Client: Which surface of the target does this antibody Fv cover?

The target, the ribosomal processing cysteine protease Prp from Enterococcus: MIKATFKKNDDYFSSITMNGHAQFSEKGTDIVCAGVSALFITIINELSGEVGVTNSENGQTISFEPTRKNAILLTTLLHGLESIEMQYPENVCVEVIE

The starting design: VH: EVQLVESGGGLVQPGGSLRLSCAASGFDSSSGVSHWVRQAPGKGLEWVASIKHNSGRTYYADSVKGRFTISADTSKNTAYLQMNSLRAEDTAVYYCARINPKQKSGGVLDYWGQGTLVTVSS VL: DIQMTQSPSSLSASVGDRVTITCRASQSINDLLAWYQQKPGKAPKLLIYSADTLESGVPSRFSGSRSGTDFTLTISSLQPEDFATYYCQQGVSWPLTFGQGTKVEIK

Structure prediction before any mutation:
């Protein structure tokens, strides 16, 4: 299960945590990991301002300044991951916490 | 064995409120997504709102955002649609629908209730 | 939003005819398309999911296919009970969207 957790403060996302070991033993696993990785890496590389990376037992957390550009990027990432979740609901879980 | 039963429809004046209920039986109450889909008289199907049971995350059509609230009580296996500030264009049959993510992929609406009529008229 | 464009909006056919209904997505939806049948005064009923997989209990005269973003529902030999309106629906992204519907009338 790949789990993406977006942290929202008021109207802004302030961080995203990606936690996932593929417990996939089946063909669909490579496609899901590739799609999530391509989307995630593309979006994260476009973040502006100061960006922090923290690794923990809960996964990798990317924290960033709540700029307008970063808000658009994170909304795009959220919608993209939600689309993958809809296609592969047992492999991807998207959460938003406050 | 799987059954969805809507209730709460009726006649209401513009600006009024109604609360729809969708009681489910034969489903695992801990997972899945509940949907509300409406159909105006003589018109096509329009998705209205959805709630993911495991996270409580909600989604709304632009036409109802800010006016309608979807909720779920997983202990009762029931979804609700609170409809406020009703308008004439909200007049429709309201269906609840469910998916089971373990058996199908995508946003497929496996099971439908019989629908409940909401009429918004002066 | 993903727009689903169905055609034709209506058709008339004789019992035994081969009937084809098409649905075009405005962008890629992979194979995540469902077909529903709705008879007058009734709730919609799932016929096909994942573009080409028949739901349990659906007669084998119904079939689905995909070519890119174009999807087809085929009834190989139309029966009197197939008088209904048919809808496609994409299940890939929010908001969920339906085609406008195709009304099938039996001559």
């Amino acid at each position: 299960m790949i789990k993406a957790t977006f942290k929202k403060n008021d109207d802004y996302f302030s961080s995203i945590t990606m936690n996932g070991h593929a417990q996939f033993s089946e063909k669909g696993t490579d496609i899901v990991c590739a799609g999530v990785s391509a989307l995630f890496i593309t979006i994260i590389n476009e973040l502006s301002g100061e960006v922090g990376v923290t690794n923990s037992e809960n996964g990798q957390t990317i924290s960033f300044e709540p700029t307008r550009k970063n808000a658009i990027l994170l909304t795009t990432l959220l919608h993209g991951l939600e689309s993958i979740e809809m296609q592969y609901p047992e492999n991807v879980c998207v959460e938003v916490i406050e | 064995e799987v059954q969805l039963v809507e209730s709460g429809g009726g006649l209401v004046q513009p600006g009024g409120s109604l609360r729809l209920s969708c009681a489910a039986s034969g489903f695992d109450s801990s997972s899945g997504v509940s949907h509300w889909v409406r159909q105006a008289p003589g018109k096509g199907l329009e998705w209205v709102a959805s709630i993911k049971h495991n996270s409580g995350r909600t989604y709304y059509a632009d036409s109802v955002k800010g006016r309608f609230t979807i909720s779920a009580d997983t202990s009762k296996n029931t979804a609700y649609l609170q409809m406020n500030s009703l308008r004439a264009e909200d007049t429709a049959v309201y269906y609840c629908a469910r998916i089971n993510p373990k058996q199908k992929s995508g946003g497929v609406l496996d099971y439908w209730g019989q629908g409940t009529l909401v009429t918004v008229s002066s | 939003d993903i727009q689903m464009t169905q055609s034709p909006s209506s058709l008339s056919a004789s019992v035994g005819d081969r009937v084809t209904i098409t649905c075009r997505a405005s962008q890629s939806i992979n194979d995540l398309l469902a077909w529903y049948q709705q008879k007058p005064g009734k709730a919609p009923k799932l016929l096909i999911y994942s573009a080409d997989t028949l739901e349990s209990g659906v007669p084998s005269r119904f079939s689905g296919s995909r070519s890119g973003t174009d999807f087809t529902l085929t009834i190989s030999s139309l029966q009197p009970e197939d008088f209904a309106t048919y809808y496609c629906q994409q299940g890939v992204s929010w908001p969920l969207t339906f085609g406008q519907g195709t009304k099938v009338e039996i001559k």

Consultant: It covers one face of a helix and the loop and strand that follow. All structures and outcomes here are computed, so they are plausible estimates rather than measurements. HC and LC mark the binder's heavy and light chains, each numbered sequentially; unprefixed residues are the target's.

Client: In the first trial, is HC p.Ser105Asp/LC p.Val92Ala a good or bad idea for binding?

Consultant: A bad idea; predicted binding drops. At the start, HC Ser105 grazes Met86 and Gln87, and the LC Val92 backbone hydrogen-bonds to Ser83. The variant cannot be placed reliably, so neither substitution can be singled out.

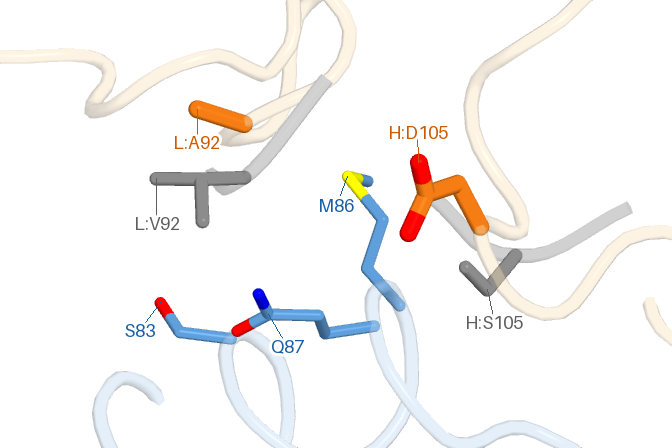
LC p.Val92Ala/HC p.Ser105Asp, with old side chains gray, new ones orange, and target Ser83, Met86 and Gln87 blue. The close-ups each come from a single predicted structure, whose polar contacts are dashed; a bond that most other predictions lack is treated as absent in the text.

Client: Is HC p.Arg57Ala/LC p.Ser93Phe a stronger or weaker binder than the start?

Consultant: A weaker one, by prediction, with no dependable pose. HC Arg57 forms a salt bridge with Glu82 and rests against Val96, while LC Ser93 only brushes Met86. Losing the charge pair is a plausible cost, though the phenylalanine may contribute.

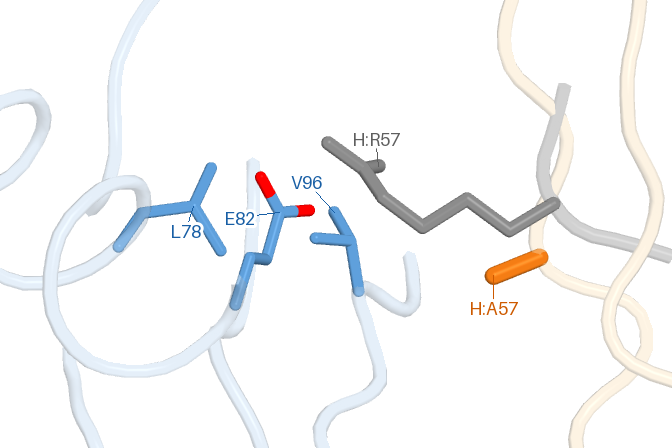
HC p.Arg57Ala beside target Leu78, Glu82 and Val96.

Client: Does HC p.Gln103Pro/LC p.Ser93Arg bind more tightly or more loosely?

Consultant: More tightly in the model, and it becomes the best design so far. HC Pro103 lies against Pro89, where glutamine has no steady contact, and LC Arg93 hydrogen-bonds to His79. Both the nonpolar ring and arginine's longer reach may help.

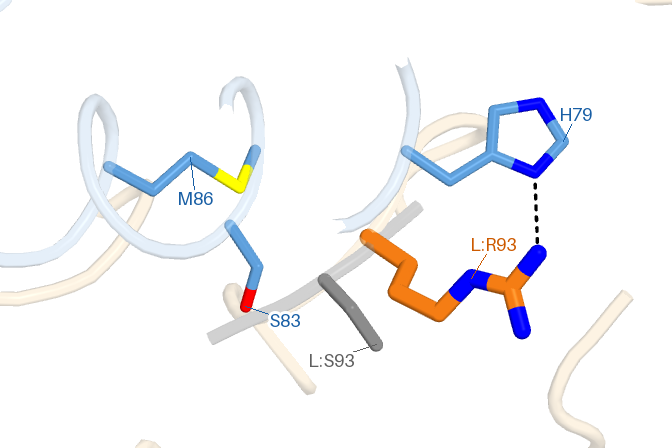
LC p.Ser93Arg with target His79, Ser83 and Met86.

Client: On that design, is HC p.Arg57Asn/HC p.Ser105Asp a good idea?

Consultant: No; predicted binding falls sharply, and the pose is uncertain. Asparagine cannot keep the salt bridge to Glu82, and aspartate may disturb the hydrogen bond HC Ser105 now makes to the Gln87 backbone. Both replacements of HC Arg57 fare poorly, but neither comes alone.

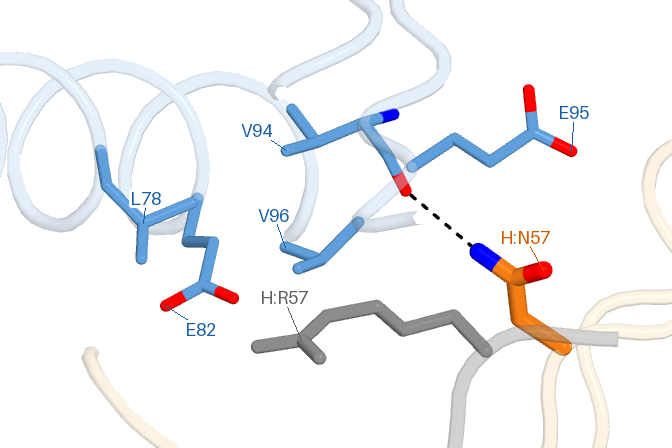
HC p.Arg57Asn near target Glu82 and Val96.

Client: Is HC p.Val33Ile stronger or weaker than the best design so far?

Consultant: Weaker, as computed. HC Val33 has no steady target contact in this design, and the variant has no trustworthy pose, so contacts do not explain the result.

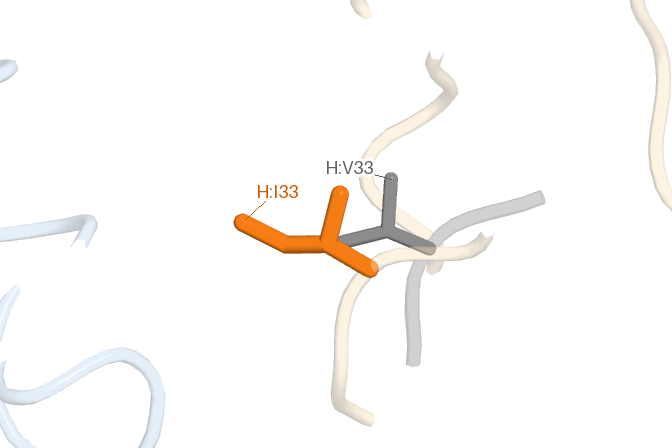
HC p.Val33Ile, with no target residue close enough to draw.

Client: Does HC p.Lys52Val/HC p.Ile99Lys/LC p.Gly91Val/LC p.Val92Leu tighten or loosen binding?

Consultant: It tightens predicted binding, and all four substitutions carry forward. HC Val52 still leans on Glu85 but gives up lysine's salt bridge to it and hydrogen bond to the Val94 backbone. HC Lys99 gains packing against Gln87. LC Val91 still only skims Met86, and LC Leu92 keeps the backbone bond to Ser83.

The pose also shifts: HC Ser31 hydrogen-bonds to Glu90 and HC Asn54 to the Pro89 backbone, LC Arg93 settles against His79, and HC Ser55 leaves Glu95. The new seating may outweigh the lost salt bridge, though no single substitution can take credit.

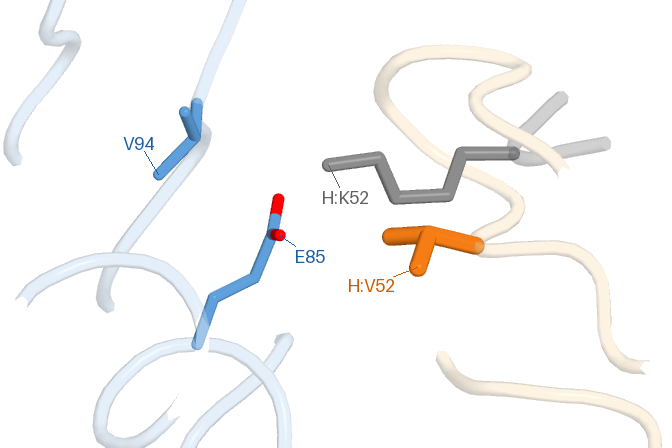
HC p.Lys52Val beside target Glu85 and Val94.

Client: HC p.Val33Leu/HC p.Gly107Tyr/LC p.Leu92Ile/LC p.Arg93Gly: good idea or bad?

Consultant: Bad; modelled binding drops steeply, leaving no reliable pose. Beforehand, HC Val33 touches Pro89, HC Gly107 grazes Met86, LC Leu92 bonds to Ser83 and LC Arg93 holds His79. Tyrosine may crowd the helix, and glycine removes the side chain that reaches His79, but the effects cannot be separated.

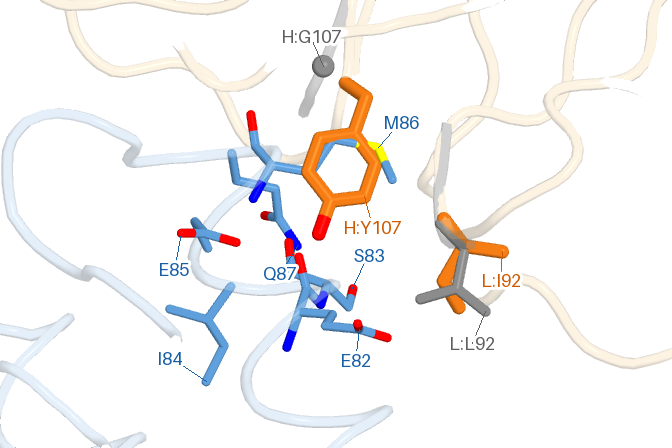
HC p.Gly107Tyr/LC p.Leu92Ile laid onto the earlier design's pose, with target Glu82 through Gln87.

Client: Which describes LC p.Arg93Lys, stronger or weaker?

Consultant: Neither; predicted binding is equivalent, and arginine stays. Lysine loses His79 and only brushes Met86, while LC Leu32 leaves Gln87. New contacts from HC Pro103 to Tyr88 and the HC Gly106 backbone to Gln87 may compensate, so the His79 bond appears dispensable.

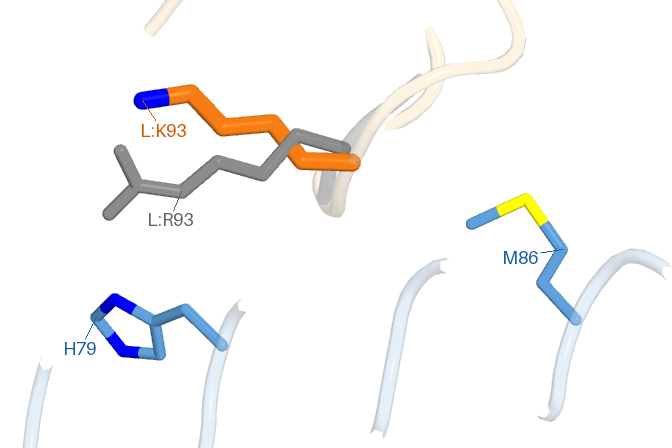
LC p.Arg93Lys with target His79 and Met86.

Client: Does HC p.Ser105Tyr bind more tightly or more loosely?

Consultant: More loosely, by prediction. Neither side chain contacts the target steadily in this pose. HC Lys99 loses Gln87 while HC Pro103 gains Tyr88, which offers no clear explanation.

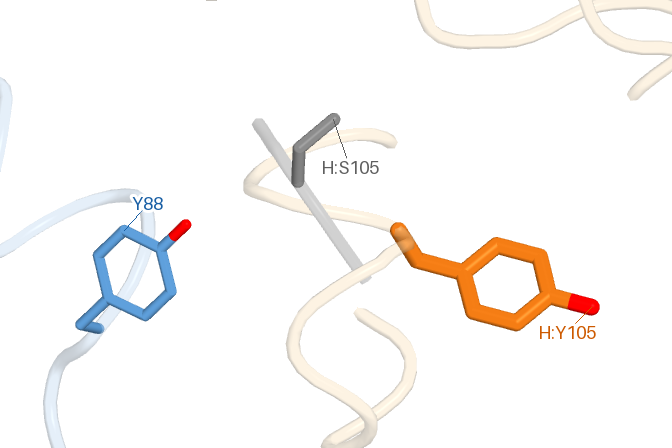
HC p.Ser105Tyr near target Tyr88.

Client: Is HC p.Ser105Arg/LC p.Leu96Phe good or bad for binding?

Consultant: Bad; computed affinity falls a long way. HC Arg105 gains contact with Gln87, and LC Phe96 meets Met86 as leucine does. However, HC Lys99 trades Gln87 for a hydrogen bond to the Met86 backbone, LC Leu32 loses Gln87, and LC Leu92 loses Ser83. The larger side chains may displace their neighbours.

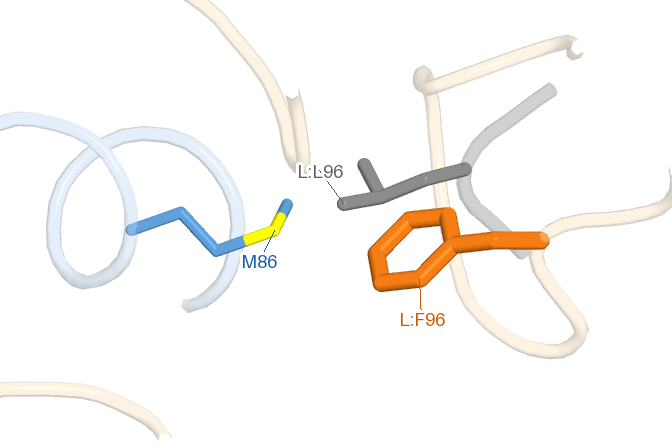
LC p.Leu96Phe beside target Met86.

Client: Is HC p.Ser31Ala/HC p.Gly32Tyr/HC p.Asn100His/LC p.Leu32Asn a stronger or weaker binder?

Consultant: A far weaker one in the model, with no credible placement. Alanine lacks the hydroxyl HC Ser31 can offer Glu90, and asparagine replaces the nonpolar LC Leu32 against Gln87. Tyrosine adds bulk where HC Gly32 skims Pro89, while HC Asn100 has no steady contact to lose. Any of them could contribute.

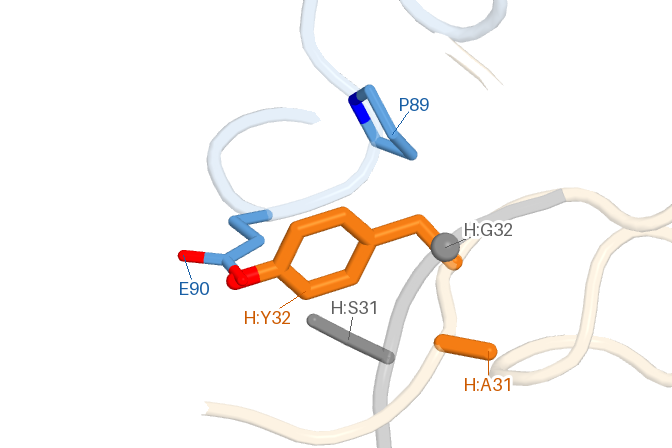
HC p.Ser31Ala/HC p.Gly32Tyr laid onto the earlier design's pose, with target Pro89 and Glu90.

Client: Is binding tighter or looser with HC p.Lys104Gly?

Consultant: Neither; it is expected to bind about as well, and is not adopted. A glancing contact with Gln87 becomes one with Tyr88, HC Ser31 gains packing against Glu90, and HC Lys99 loses Gln87. The HC Lys104 side chain seems to contribute little.

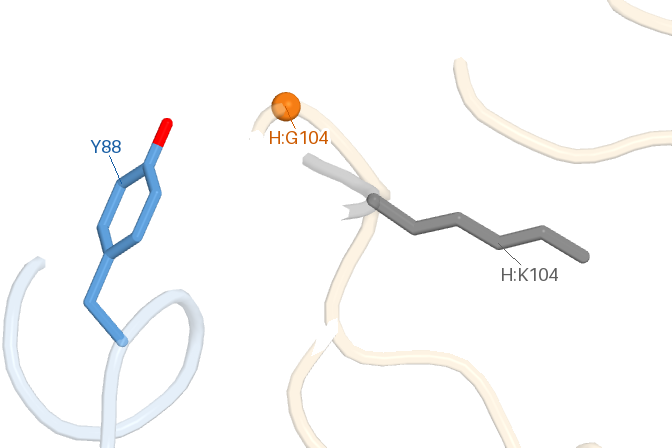
HC p.Lys104Gly near target Tyr88.

Client: HC p.Gly32Asn: good idea or bad?

Consultant: Bad; predicted binding declines. The faint Pro89 contact disappears, along with HC Val52 against Glu85, LC Leu32 against Gln87 and the hydrogen bond to His79. HC Tyr59 gains a bond to Glu85 and LC Leu32 packs against Ser83, apparently not enough. Glycine may allow a loop shape that larger residues disturb.

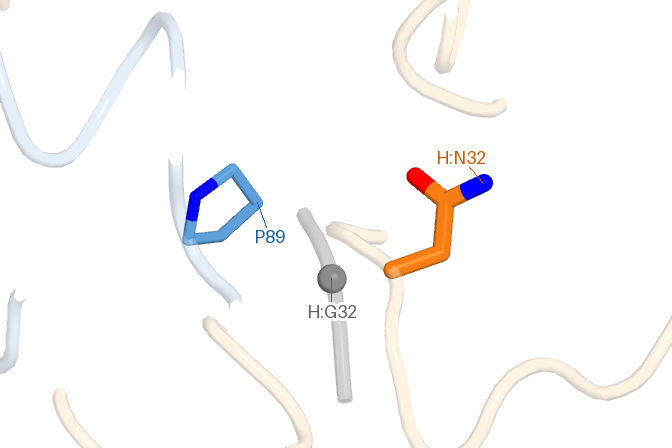
HC p.Gly32Asn near target Pro89.

Client: Is LC p.Leu96Glu stronger or weaker?

Consultant: Much weaker, as modelled, with no settled pose. Leucine lies against Met86, and placing a carboxylate beside that nonpolar side chain probably costs both packing and hydration.

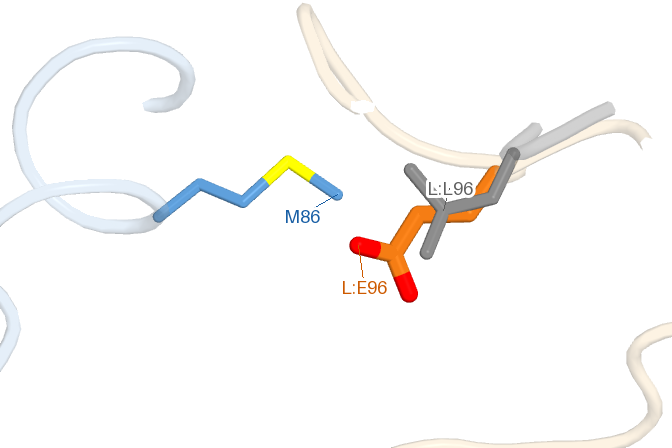
LC p.Leu96Glu beside target Met86.

Client: Does HC p.Asn54Arg/LC p.Trp94Pro hold the target more tightly or more loosely?

Consultant: More loosely, the prediction says. HC Arg54 exchanges the hydrogen bond to the Pro89 backbone for packing against Met1 and Cys93. LC Pro94 still meets Met86, joined by HC Tyr59, but LC Arg93 leaves His79. The lost backbone bond or proline's smaller surface could be responsible.

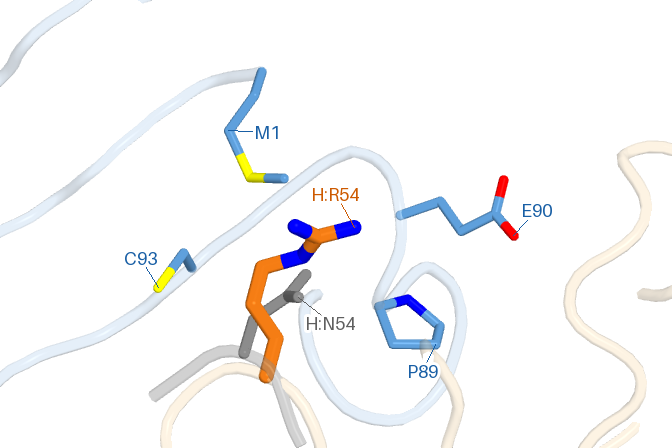
HC p.Asn54Arg with target Met1, Pro89, Glu90 and Cys93.

Client: Is HC p.Val33Ile a good or bad idea on the best design so far?

Consultant: A good idea; predicted affinity rises, and it is kept. Valine touches Pro89, whereas isoleucine, one carbon larger, also reaches Met86, and HC Ser31 gains packing against Glu90. The same substitution does worse in the fifth trial, so the intervening pose shift probably brings this position within useful reach.

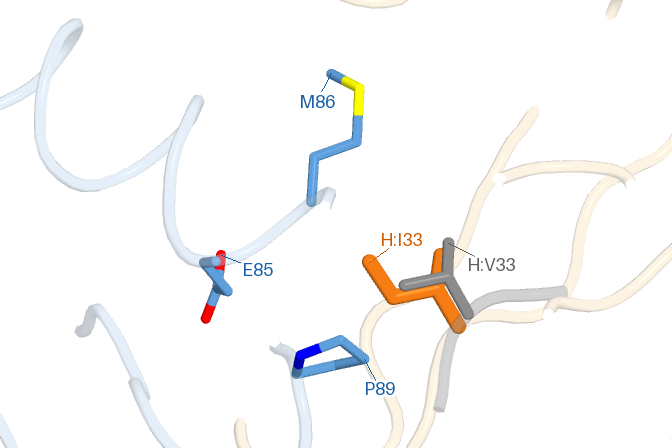
HC p.Val33Ile with target Glu85, Met86 and Pro89.

Client: Which design is best overall?

Consultant: That one, carrying HC p.Val33Ile/p.Lys52Val/p.Ile99Lys/p.Gln103Pro and LC p.Gly91Val/p.Val92Leu/p.Ser93Arg. It is predicted to bind far better than the start, with moderate confidence in the interface.

Its sequence: VH: EVQLVESGGGLVQPGGSLRLSCAASGFDSSSGISHWVRQAPGKGLEWVASIVHNSGRTYYADSVKGRFTISADTSKNTAYLQMNSLRAEDTAVYYCARKNPKPKSGGVLDYWGQGTLVTVSS VL: DIQMTQSPSSLSASVGDRVTITCRASQSINDLLAWYQQKPGKAPKLLIYSADTLESGVPSRFSGSRSGTDFTLTISSLQPEDFATYYCQQVLRWPLTFGQGTKVEIK

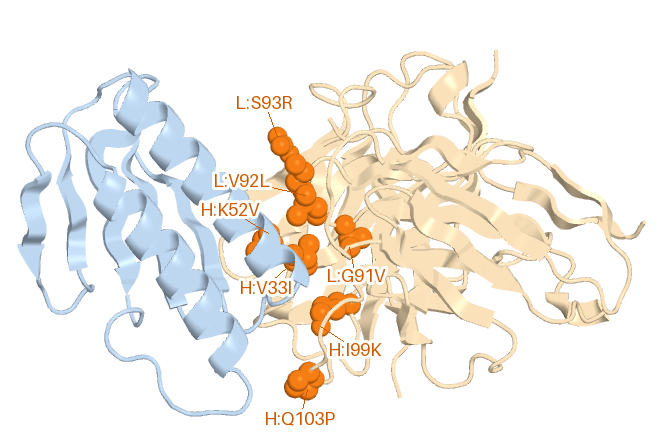
The final complex, target pale blue and binder pale orange, with side chains that differ from the start as orange spheres.

Client: What does this target want from a binder?

Consultant: The predictions favor nonpolar side chains around Met86: HC Ile33, HC Val108, LC Trp94 and LC Leu96. Beside them, HC Ile33 and HC Lys99 cover Pro89, HC Lys99 and LC Leu32 meet Gln87, HC Val52 meets Glu85, and the small HC Ser31 meets Glu90.

They also favor a positive charge and a hydrogen-bond donor for Glu82, supplied by HC Arg57 and HC Tyr59, and the compact amide of HC Asn54 at the Pro89 backbone. LC Val91 and LC Leu92 bond to Gln87 and Ser83 through their backbones, so loop placement probably matters there.

They disfavor negative charge at LC Leu96, enlarging HC Gly32 or HC Ser105 and, on evidence from combined substitutions only, removing HC Arg57. Extra nonpolar bulk is favored only in context, as when the pose lets HC Ile33 span Met86 and Pro89.